Minibinder design against a Burkholderiaceae DUF600 domain-containing protein

The starting design is a 91-residue helical minibinder that lays its second helix across the target, a DUF600 domain-containing protein from Burkholderiaceae, with support from the following loop and third helix.

Target sequence, possibly one domain of the protein: MEFRRTLSSSGTTLAGNLIESREHMNQEIIPGADDIYPQLGQLIFDAIPEEFSIAWVRVEMIDDVSSCGMFYKKSSGRFQYLNVGLDDIEGKFAELRELFKKAGREPWTGATFRLSEDGEFSVDLTYDDISDFGRASERREVWIAKYLGENPAIDWR

Starting design: DEDEEDLEEEIEEMEEYLEKMRKYLDKNGEEFLDSDDEDFEELQFFISKFSQYANTFFMAKNSKSADVKEQGLKIIEEFMDDYPDYFSLVQ

The two are predicted to dock like this:
């Protein structure tokens, strides 16, 4: 398995392996992404200044602009919003998006990275048109309901 | 271009103004937490909307497209017109 990810771009030397490698490249795996996700997890963990049970980073990217924000759930059950100190996290998402482009995949426009306190993570990618900046507030409200639930108690600081 | 320089100057002024508002809310936000429930809810609603519209402006101002930058300014200016009492606190 690890060999296949490492060799997907260079697996052109054998006919049987070539077919299998190209099928593998055209599916869910993006070469290099496996190195990005743990780095994102560590950056997110390091950015949170207190104990948390779950954190979510929400990113939107289009053309030459991006936005990045974080919510994390405190022991009180309240959520904390954090939108400063996220430059390294945003940069890692930009690296991830470039890997999608290099792999010939459509670049996503939205990403949600969920990190639990025990280090388990997941990533949701979206491809919606985010070019209508007048709808940004509505998009975040929909996102909040999906990930944080109905009527979450959020500290916006 | 004269129009382009005017746009960049307006963006810079708006950026500084929004940073003043952000700092004001950070400094004084705890005092509002001791208010009654109605005032606290209203403040949290404003802070939520401010964070969203400010983020939209900061996203748009970095575009190479003047049209995108102007859209960002329009959106934040319309938001400010909806909340003149809050924005007057930092003028």

Helix 2 runs from the target's W156 and R157, past its helical S137, R140 and E141, to its F133, which binder residues T56, M59, A60, V68, Q71 and I75 surround. All structures and binding effects here are model predictions, and experiments might show otherwise. Every swap is in the binder, and each trial is built on and compared with the working design, the best so far.

Trial 1 is Q52->Y/A60->I. Q52 lies against target S137 and hydrogen-bonds to R140, while A60 touches target F133. The predicted effect is strongly negative. The binder cannot be placed reliably, so its new contacts are unknown. Both swaps add bulk, and either could crowd the interface.

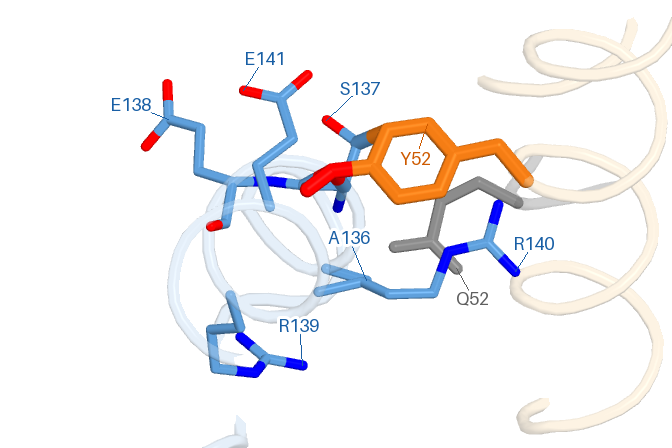
Q52->Y near target S137, R140 and E141, with the old side chain gray, the new one orange and target residues blue. Each close-up shows one of several predicted models, with close polar atoms joined by dashes; the text goes by what most predictions agree on, which may be fewer bonds.

Trial 2 makes Q52->W alone, replacing the same glutamine beside target S137 and R140. Again the predicted effect is large and negative, with no dependable binding geometry. This suggests that position 52 lacks room for an aromatic ring.

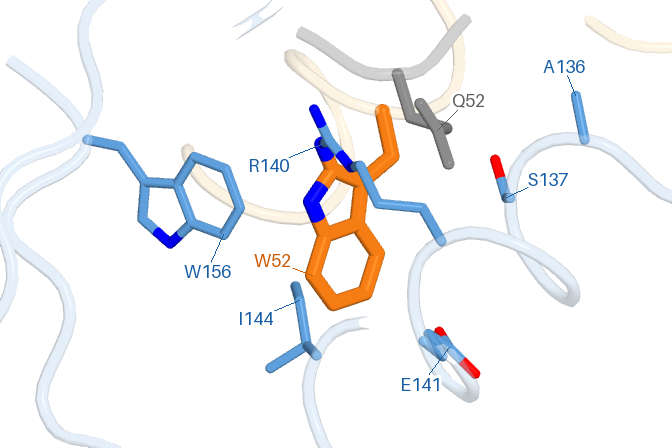
Q52->W with target S137, R140, I144 and W156.

Trial 3 tries Q52->V, giving up the glutamine's hydrogen bond to target R140. The predicted effect is strongly positive, and this becomes the working design. V52 nestles against target A136, S137 and R140, while binder S48 and N55 gain hydrogen bonds to target R140 and N83, respectively. A compact nonpolar side chain probably lets the helices fit together better.

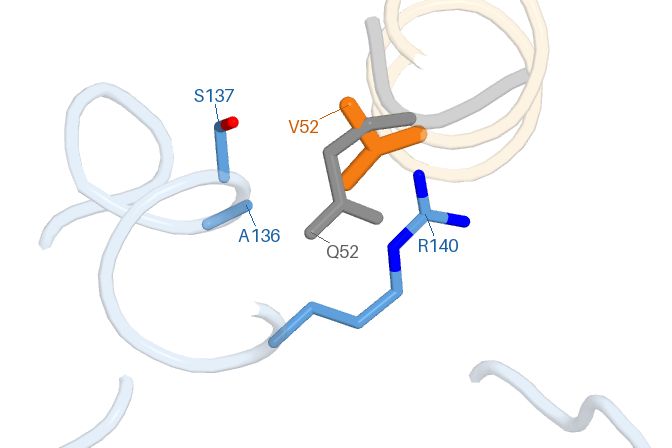
Q52->V with target A136, S137 and R140.

Trial 4 is S48->D/S51->L. Both serines hydrogen-bond to target R140; S48 also touches target W156, and S51 target Y81. A large negative effect is predicted. No trustworthy complex emerges, but losing small polar residues beside R140 may be the trouble, and either swap could be responsible.

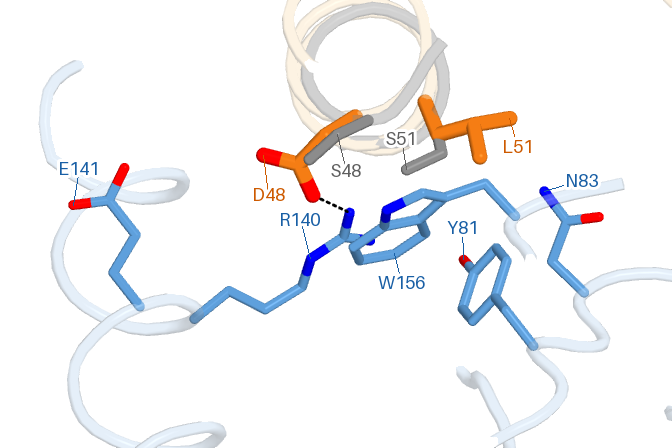
S48->D/S51->L with target Y81, R140 and W156.

Trial 5 makes R22->E in helix 1, where the arginine only grazes target N83. The predicted effect is positive, and the swap is kept. E22 forms a salt bridge and a backbone hydrogen bond with target R157, and binder D26 also pairs with that arginine. Reversing the charge likely turns repulsion into attraction.

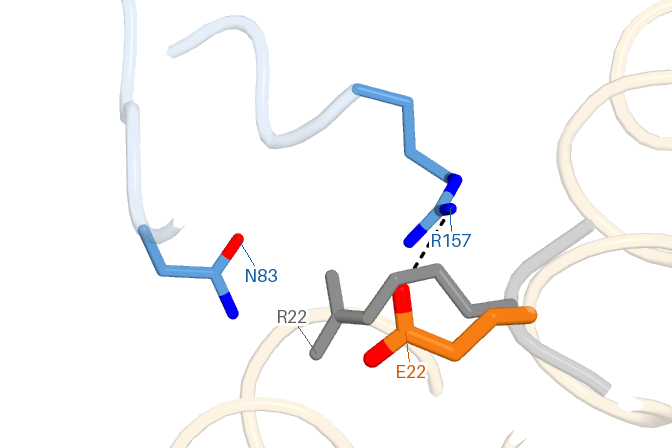
R22->E with target N83 and R157.

Trial 6, I75->L, alters a helix 3 residue resting on target F133. The prediction is essentially unchanged, so I75 stays. Leucine reaches target F133 and G134, apparently doing much the same hydrophobic job.

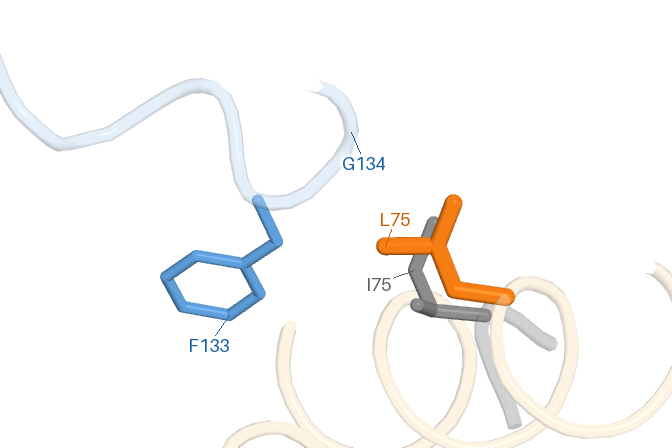
I75->L with target F133 and G134.

Trial 7 is E22->K/S51->A, replacing the salt bridge to target R157 and a hydrogen bond to target R140. The predicted effect is sharply negative. K22 merely skims target V84, and A51 touches target Y81. Binder D26 and K49 also lose their salt bridges, and S48 loses a hydrogen bond. Both the restored positive charge and the missing hydroxyl plausibly contribute.

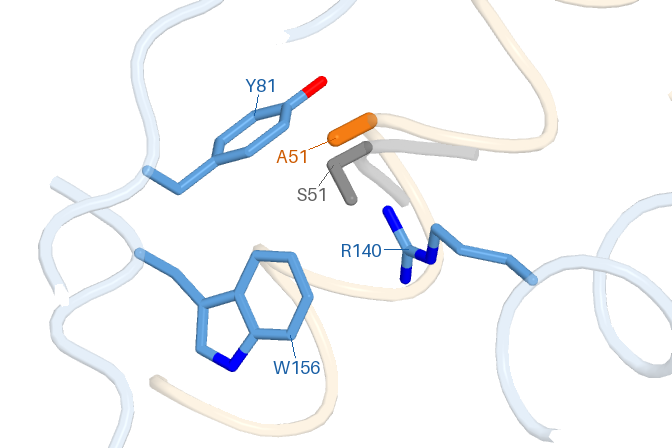
S51->A with target Y81, R140 and W156.

Trial 8 combines N62->R/I75->V. N62, late in helix 2, hardly reaches target V65, while I75 contacts target F133. The pair has a positive predicted effect and is carried forward. R62 makes a salt bridge to target E90 and a hydrogen bond to the target's S66 backbone, and V75 stays against F133. The arginine's reach and charge are the likelier explanation, though neither swap is tested alone.

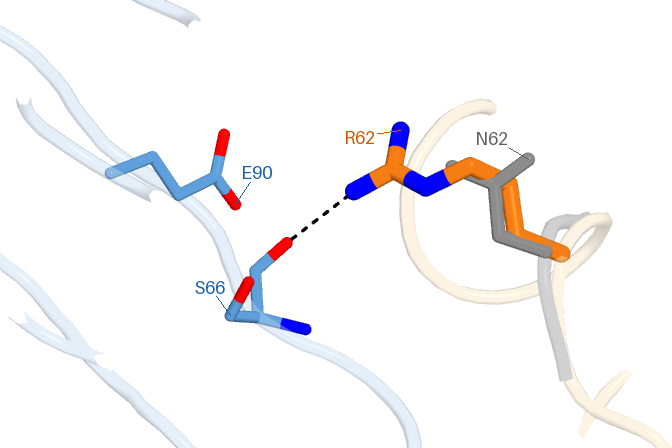
N62->R with target S66 and E90.

Trial 9 is L25->I/K49->P/N55->R. L25 brushes target R157, K49 hydrogen-bonds to target S137, and N55 by now has no stable partner. Together they have a negative predicted effect. I25 meets target R157 and R55 bonds to the target's C68 backbone, but P49 scarcely reaches S137, and binder I47 and A60 lose touch with target R157 and F133, respectively. Proline may distort helix 2, although the other swaps could share the blame.

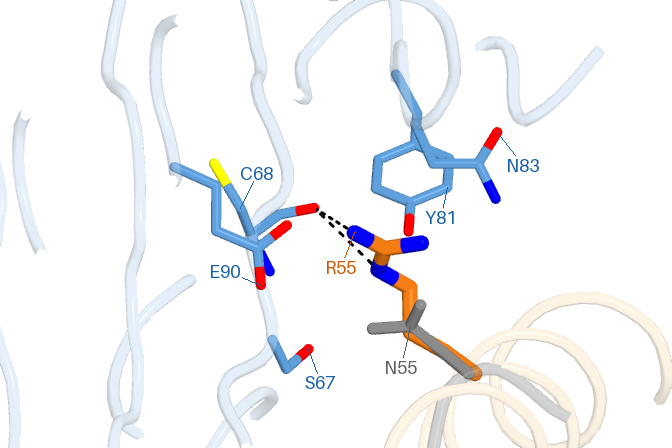
N55->R with target C68, Y81 and N83.

Trial 10 makes G29->Y/N55->E/V68->L. Of the old residues, only V68 consistently touches the target, at F133. The predicted effect is positive, and all three join the working design. Y29 lies against target R157, E55 hydrogen-bonds to target Y81 and N83, and L68 spans target D63 and F133. The binder's loop loses its hydrogen bonds to target D64, but the broader contact seems to outweigh this. No single swap can take the credit.

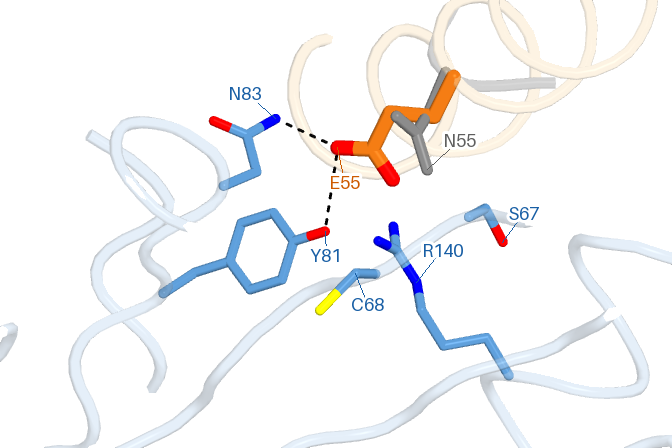
N55->E with target Y81, N83 and R140.

Trial 11, F32->L/D81->E, changes residues in helices 1 and 3 that lack lasting target contacts. The predicted effect is neutral, and neither is kept. The replacements also stay clear of the target, which probably explains the result.

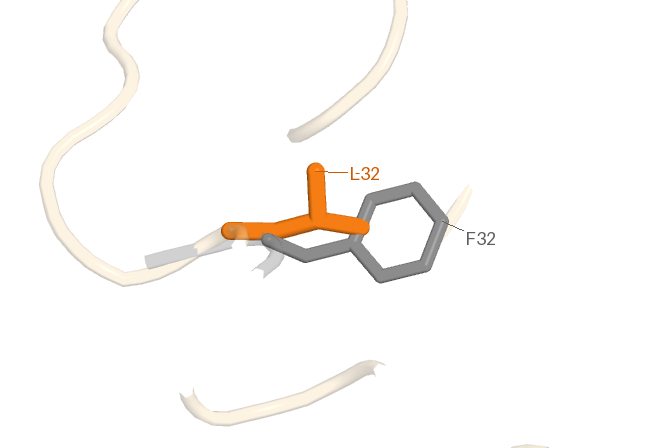
F32->L, with no target residue near enough to draw.

Trial 12 is K64->D, at a binder loop residue that only brushes the target's D64. Little change is predicted, so the lysine remains. The aspartate finds no steady partner, suggesting that this position now contributes little.

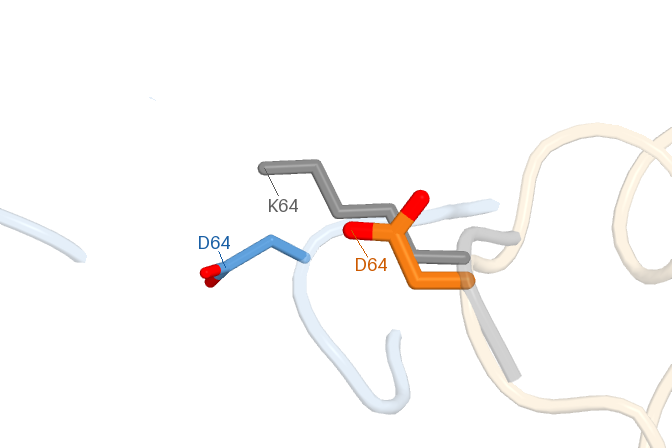
Binder K64->D with the target's D64.

Trial 13 pairs S51->L/A60->W. S51 hydrogen-bonds to target R140, and A60 sits against target F133. Here the predicted effect is strongly negative. L51 contacts target Y81 and W156, and W60 reaches target I62, V65, S131 and F133. However, the serine's bond disappears, and binder L25, Q44 and I47 lose contacts at target W156 or R157. The added bulk may pry that end of the interface open.

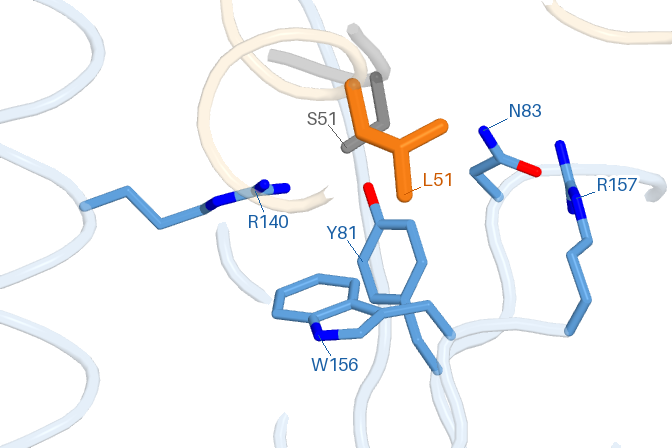
S51->L with target Y81, R140 and W156.

Trial 14 is E12->D/N28->K/S48->G. The first two residues have no persistent target contact, while S48 touches target W156 and bonds through its backbone to target R140. The prediction holds about level, and the working design stands. G48 retains the backbone bond, so the serine side chain may be dispensable, though gains and losses elsewhere could also cancel.

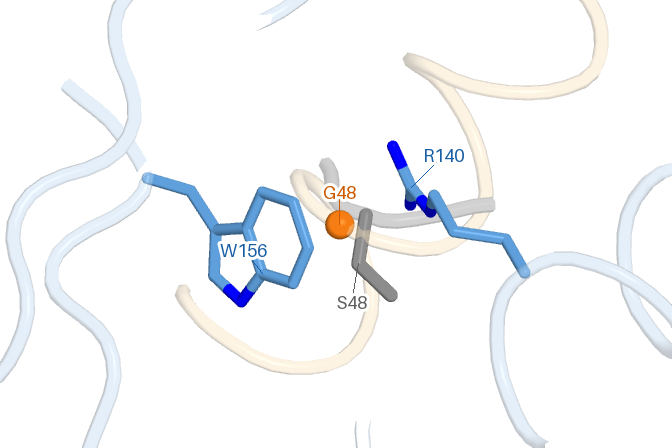
S48->G with target R140 and W156.

Trial 15 makes E22->Q/L25->E/Q71->G. E22 and L25 both engage target R157, while Q71 lies on target F133 and hydrogen-bonds to the target backbone there and at S131. The predicted effect comes out negative. Q22 and E25 hold no stable contacts, G71 scarcely meets F133, and binder E55 lets go of target N83. Losses at both ends of the interface probably add up.

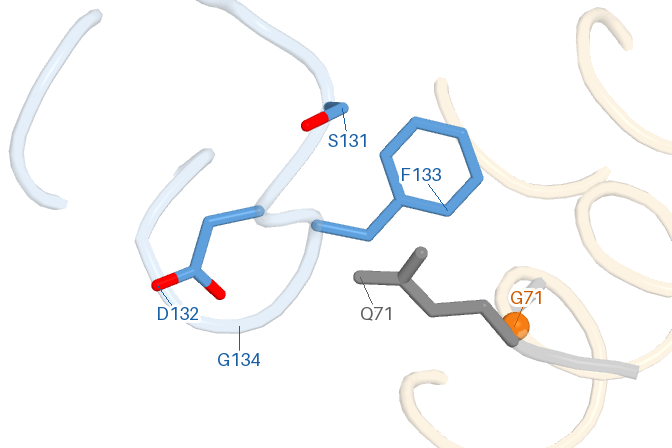
Q71->G with target S131, D132, F133 and G134.

The best design overall comes from trial 10. It carries R22->E/G29->Y/Q52->V/N55->E/N62->R/V68->L/I75->V, with a confidently modelled interface and a strongly positive predicted effect relative to the start.

Final design: DEDEEDLEEEIEEMEEYLEKMEKYLDKNYEEFLDSDDEDFEELQFFISKFSVYAETFFMAKRSKSADLKEQGLKVIEEFMDDYPDYFSLVQ

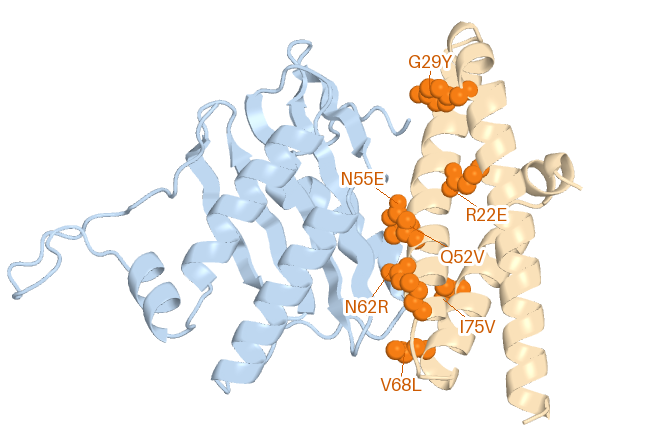
The final complex, with the target pale blue, the binder pale orange and side chains that differ from the start as orange spheres.

For this target, the predictions favor compact residues in the middle of binder helix 2: valine at 52 against target A136, S137 and R140, serine at 51 bonding to R140, and alanine at 60 beside target F133. They also favor an acidic residue at 22 facing target R157, accompanied by binder L25, D26 and Y29. V52 and E22 have the clearest support, since each helps as a lone swap. Combined swaps point to glutamate at 55 for target Y81 and N83, and arginine at 62 for target E90. Around target F133, the favored design keeps nonpolar M59, L68 and V75, plus Q71 to bond with the target backbone. The predictions argue against aromatics at 52 and, less certainly because other swaps came along, against bulk at 51 or 60, aspartate at 48, proline within helix 2, and removing the acid at 22.